A tryptophan on one helix of the target offers its broad indole ring to a binder, near a proline and a leucine flanked by acidic residues. The target is a STAS/SEC14 domain-containing protein from Pseudodesulfovibrio, and the binder is a 79-residue minibinder. Every structure and binding effect described here is computed, not measured.

Target: MPYTYEVQKTDGYIFLTSSGEIRSEEDLVSLGRSMKDLAARLDCRRFLIDERSVDMKIDPLTLTEFAEGRIDEPRSNMRVAVIYTPENLSRLHWIETFLQNRCIPYRQFSSFEQATQWLMS

Starting binder: MIEAVIQFIRLTVEYIEELIRAGKRGSERLRKAIRLAIRLSNMLAALDPDATVEVEGGVARLRFVEDGEPKVIEFPAYN

The predicted pose of the binder on its target:
């Protein structure tokens, strides 16, 4: 199943509800491009992404290379909260640490409430 | 931080094992995955005084303590 998402603009943030599979770097790049376009069109730089219905089939080497590439880009000035299943949260927590150490406002959560509280703080 | 890096090392070692099972010995992809696992292991050893990394006989051995118990993660250090 290909990666897809639905978009809702709420008070203060853009909400993406995602499903399908993330298989490759291209899926990550495409999502990033869509987020940049949405931020400009909706004049909002805060994103909540619910990925609890997403199958993460992407390998850790590709994830690391993609995260390293984000550090080399001009900062997008986006603040991003992602909601994962507990299993994916545990497996992918290093990516949050990696990005936080590079001053990128990115956090992972297992609950909608915690994610929105951080995103709007 | 220590716990997060341990989990990502496990994920990376699982990926190395998948590549080997898929017949990818000799590939650049496997070489990069091994280098990542070694890099992450060295990072853990720098962060955690109870963690050590040794490469001997073509095998990397990461020794650490998790929940009060000694643990070892082994992975190939050669392609």

Two binder helices face the target's Trp94 and its stretch from Asp59 to Glu68. Each variant is made from, and compared with, the parent sequence, meaning the best design so far.

## Leu11 to arginine

What does arginine in place of the binder's Leu11 do? It gives a far poorer predicted binder. Leucine, on the first helix, rests against the target's Pro60 and Arg91. Arginine brings a like charge near Arg91, probably repelling it, and contacts elsewhere with target Trp94 and Ile95 are lost.

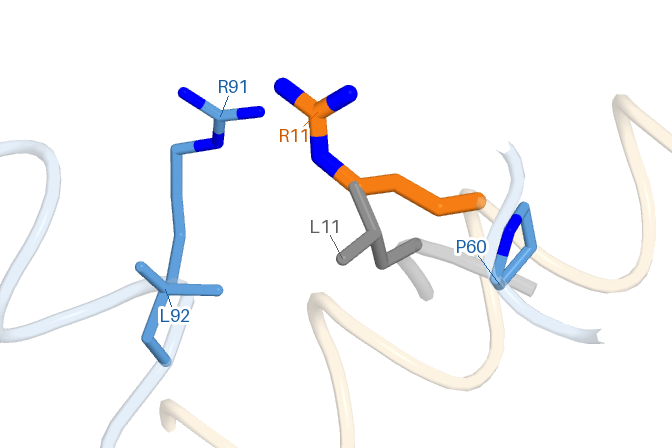
Arginine (orange) in place of Leu11 (gray), with target Pro60, Arg91 and Leu92 (blue). Throughout, dashed lines are the polar contacts of just the one model drawn; the text goes by what most predictions agree on, which may be fewer bonds.

## Arg29 to glutamate

How does glutamate in place of Arg29, on the binder's second helix, fare? It comes out far behind in the prediction. Arginine forms salt bridges with target Asp59 and Glu65, touches Leu61 and hydrogen-bonds to Thr62. The variant has no reliable pose, plausibly because acid now faces acid.

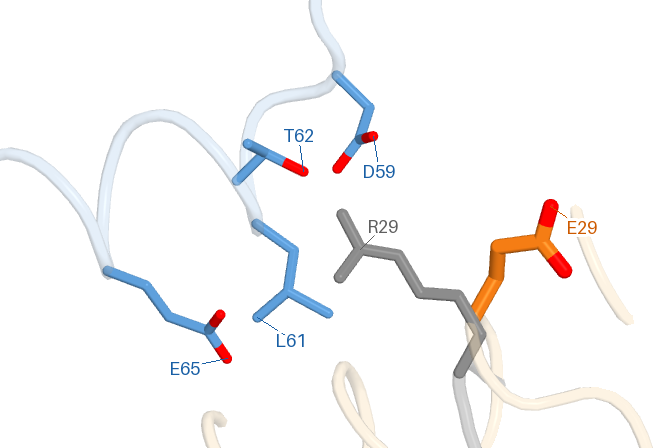
Glutamate in place of Arg29, with target Asp59, Leu61, Thr62 and Glu65.

## Arg29 to tryptophan

And tryptophan in place of the binder's Arg29? This is predicted to be very damaging, and the binder's placement is uncertain. An indole might cover the target's Leu61, but it cannot form salt bridges.

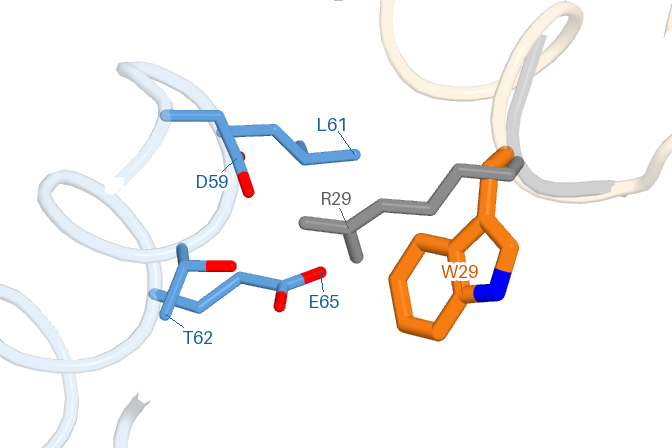
Tryptophan in place of Arg29, overlaid on the parent's pose, with target Asp59, Leu61, Thr62 and Glu65.

## Lys32 to arginine

What follows from arginine in place of Lys32 on the binder's second helix? The mutation is predicted to be tolerated, without gain, and is not kept. Both side chains touch target Leu61 and pair with Glu65, though the binder's Arg29 loses its own bridge to that glutamate.

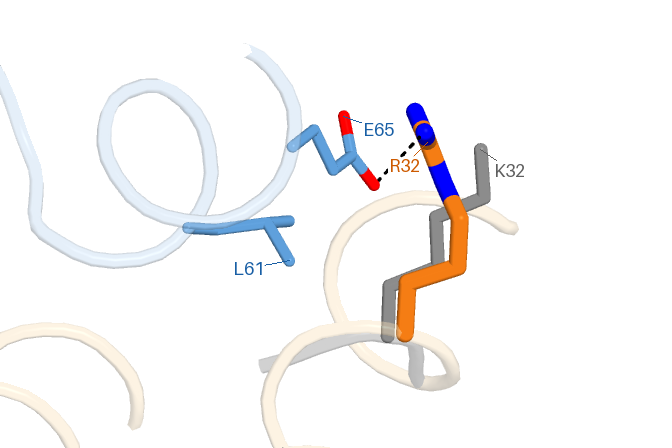
Arginine in place of Lys32, with target Leu61 and Glu65.

## Gly57 to aspartate

Does aspartate in place of the binder's Gly57 matter? The variant comes out about level in the prediction, and the parent sequence stays. Neither residue at this loop position makes lasting contact with the target, which likely explains the indifference.

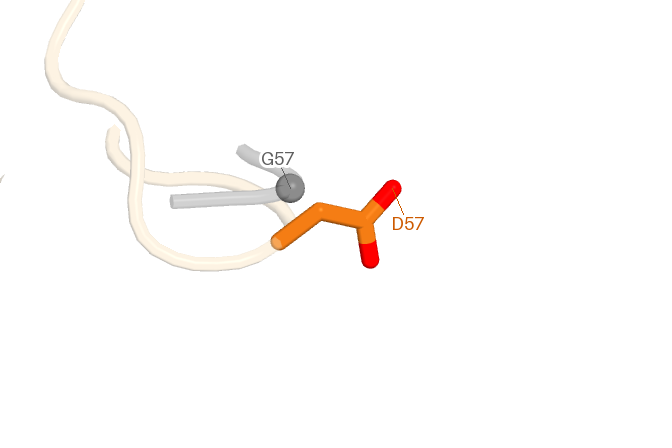
Aspartate in place of Gly57, with no target residue near enough to draw.

## Leu36 to valine

What about valine in place of Leu36 on the binder's second helix? The result is a much poorer predicted binder, without a dependable pose. Leucine lies against target Leu61 and Thr64. Valine may fall short of them, and it is also less suited to a helix.

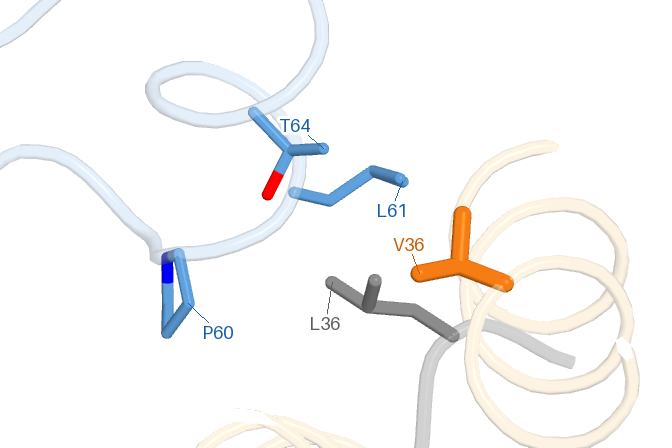
Valine in place of Leu36, with target Pro60, Leu61 and Thr64.

## Leu40 to phenylalanine

How does the binder take phenylalanine in place of Leu40? It comes out behind in the prediction. Leucine reaches the target's Trp94 from the second helix, whereas phenylalanine holds no stable contact. Binder Met1 and Val5 also lose Trp94, suggesting that the ring disturbs nearby packing.

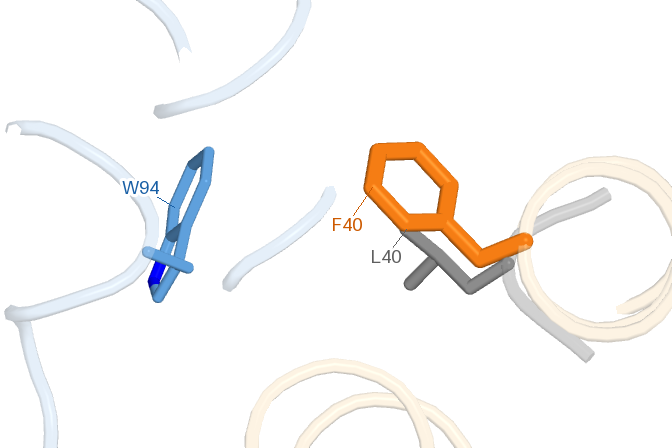
Phenylalanine in place of Leu40, with target Trp94.

## Thr12 to leucine

What happens with leucine in place of Thr12 on the binder's first helix? The predicted damage is large. Threonine only grazes target Pro60. Leucine presses against it, but binder Met1, Phe8 and Leu36 lose their respective contacts with Trp94, Ile95 and Leu61. The added bulk may prop the surfaces apart.

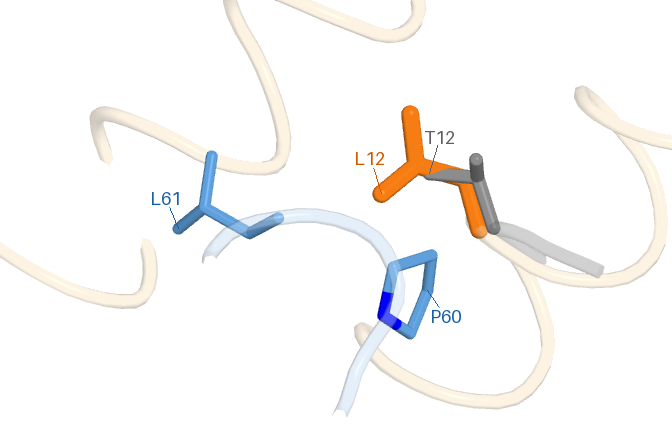
Leucine in place of Thr12, with target Pro60 and Leu61.

## Met1 to leucine

What does leucine in place of Met1, at the binder's amino terminus, bring? It makes a poorer predicted binder. Both residues touch the target's Trp94 and Thr97, so the contacts do not explain the drop.

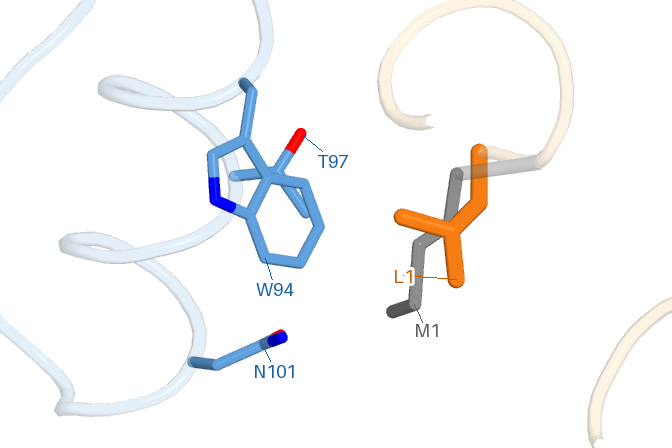
Leucine in place of Met1, with target Trp94, Thr97 and Asn101.

## Phe8 to methionine

How does methionine in place of Phe8 on the binder's first helix compare? It falls far behind in the prediction, and no convincing pose emerges. Phenylalanine spans target Pro60, Trp94 and Ile95, linking both parts of the site. A flexible chain probably fills that space less well than a flat ring.

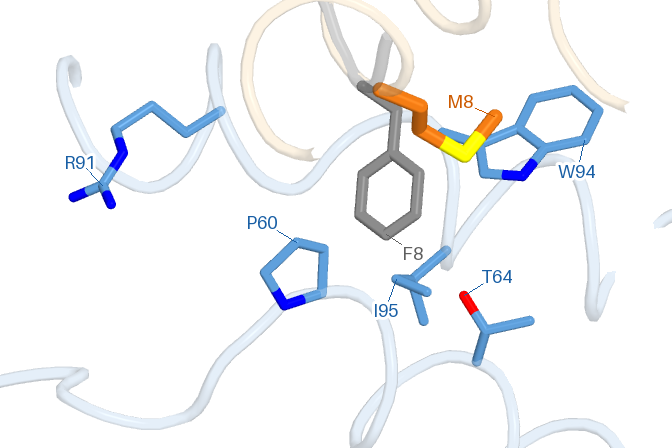
Methionine in place of Phe8, overlaid on the parent's pose, with target residues including Pro60, Trp94 and Ile95.

## Met1 to tyrosine

What of tyrosine in place of the binder's Met1? It is predicted to be damaging. Tyrosine keeps the contacts with target Trp94 and Thr97 and adds a hydrogen bond to Asn101. The loss is unexplained, but it shows that an extra bond need not help.

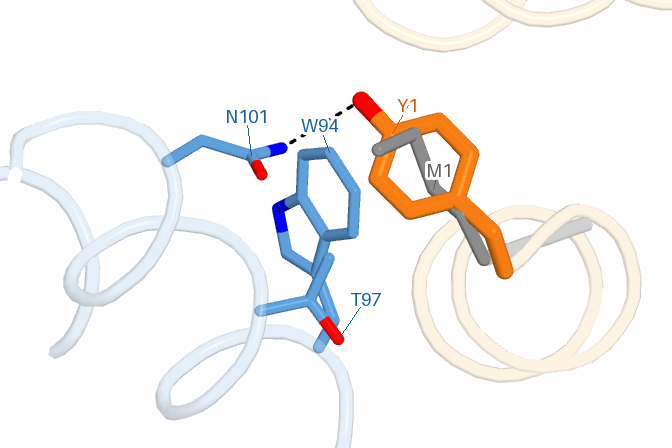
Tyrosine in place of Met1, with target Trp94, Thr97 and Asn101.

## Tyr15 to isoleucine

Where does isoleucine in place of Tyr15 leave the binder? It ends up far behind in the prediction, with its position unresolved. From the first helix, tyrosine covers target Asp59, Pro60 and Leu61, a surface that the shorter, branched isoleucine probably cannot span.

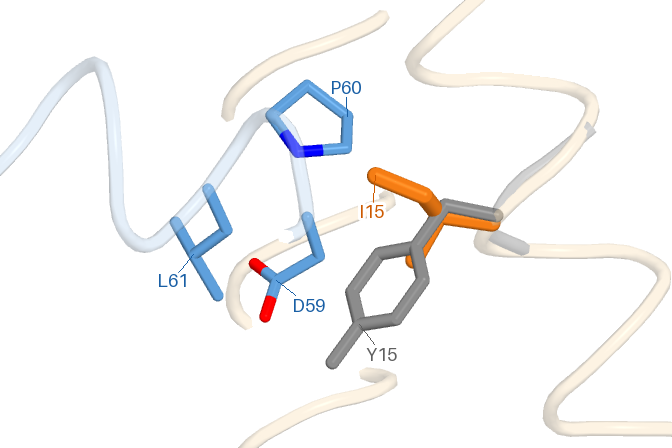
Isoleucine in place of Tyr15, overlaid on the parent's pose, with target Asp59, Pro60 and Leu61.

## Arg29 to glutamine

What is the effect of glutamine in place of the binder's Arg29? The variant is a far poorer predicted binder and lacks a trustworthy pose. Glutamine can hydrogen-bond but offers no charge to target Asp59 and Glu65. Like glutamate and tryptophan, it points to a need for a long, positive side chain.

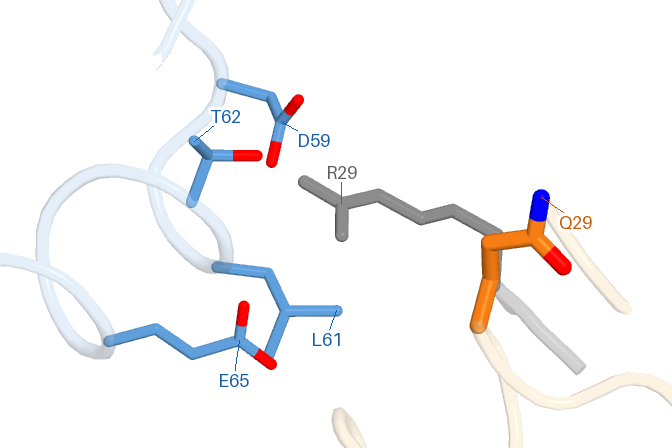
Glutamine in place of Arg29, with target Asp59, Leu61, Thr62 and Glu65.

## Lys32 to threonine

How does threonine in place of the binder's Lys32 turn out? It is predicted to be severely damaging, leaving the docking uncertain. Lysine and the tolerated arginine both lie along target Leu61 and bridge to Glu65, so length and positive charge are probably what threonine lacks.

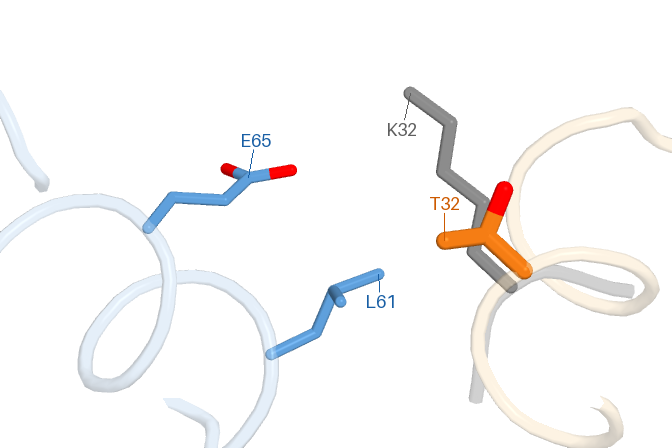
Threonine in place of Lys32, with target Leu61 and Glu65.

## Tyr15 to leucine

And leucine in place of the binder's Tyr15? This yields a much poorer predicted binder with no settled pose. Leucine suits a helix better than isoleucine does, so their shared problem is more likely the missing tyrosine ring over target Asp59, Pro60 and Leu61.

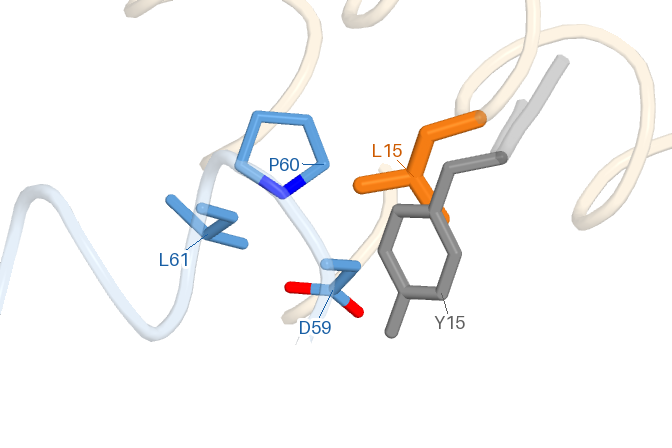
Leucine in place of Tyr15, with target Asp59, Pro60 and Leu61.

## Val5 to leucine

What comes of leucine in place of Val5 on the binder's first helix? It comes out ahead in the prediction and joins the parent sequence. Both residues touch the target's Trp94, so no new partner explains the gain. Leucine may fit the indole more closely or steady the helix.

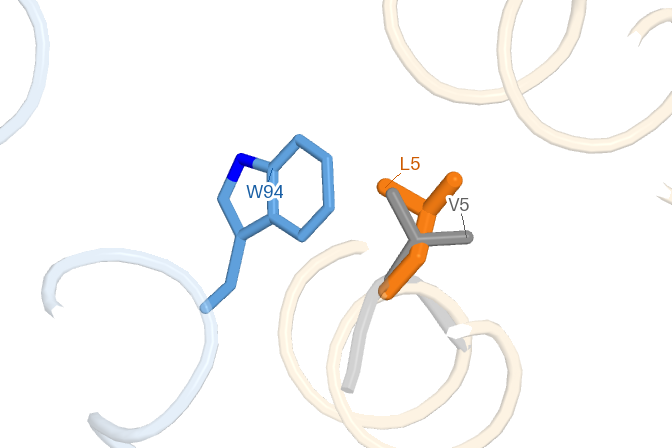
Leucine in place of Val5, with target Trp94.

## Phe8 to tyrosine

With Leu5 now in the binder, what does tyrosine in place of Phe8 do? It is predicted to be advantageous and is kept. The ring still meets target Pro60, Trp94 and Ile95, and gains hydrogen bonds to Thr64 and the Pro60 backbone. These bonds, made possible by the hydroxyl, seem to outweigh a lost salt bridge between binder Arg29 and target Glu65.

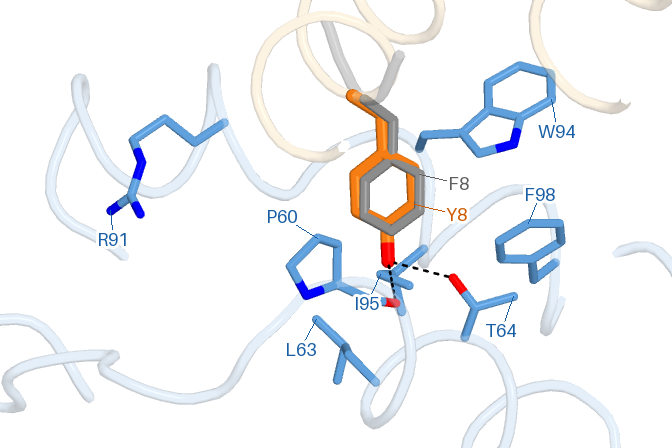
Tyrosine in place of Phe8, with target residues including Pro60, Thr64, Trp94 and Ile95.

## What the target wants

The best design has leucine in place of Val5 and tyrosine in place of Phe8. It is a far better predicted binder than the starting design, and its interface is modelled with confidence.

Final binder: MIEALIQYIRLTVEYIEELIRAGKRGSERLRKAIRLAIRLSNMLAALDPDATVEVEGGVARLRFVEDGEPKVIEFPAYN

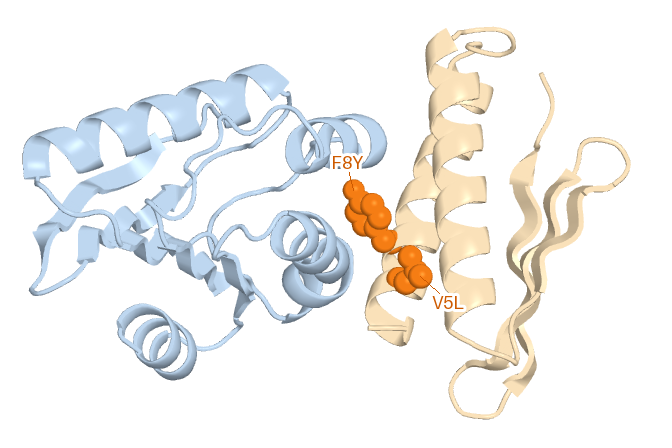
The final complex, with the target pale blue, the binder pale orange, and binder Leu5 and Tyr8 as orange spheres.

On the binder's first helix, the predictions favor tyrosine at position 8, combining ring packing with hydrogen bonds, and tyrosine at 15 over target Asp59, Pro60 and Leu61. They also favor nonpolar cover for the target's Trp94, supplied by binder Met1, Ala4 and Leu5, and for its Pro60, supplied by Leu11.

On the second helix, they favor leucine at 36 against target Leu61 and Thr64, arginine at 29 beside Asp59, and lysine or arginine at 32, although Lys32 retains only its Leu61 contact in the final model. Binder Arg39 pairs with target Glu68, but no variant tests it.

The predictions argue against placing a positive charge beside the target's Arg91, trading the rings at binder positions 8 and 15 for aliphatic chains, removing the positive charge at 29 or 32, and shortening residue 36. They also disfavor added bulk at 12 or 40, and leucine or tyrosine in place of Met1.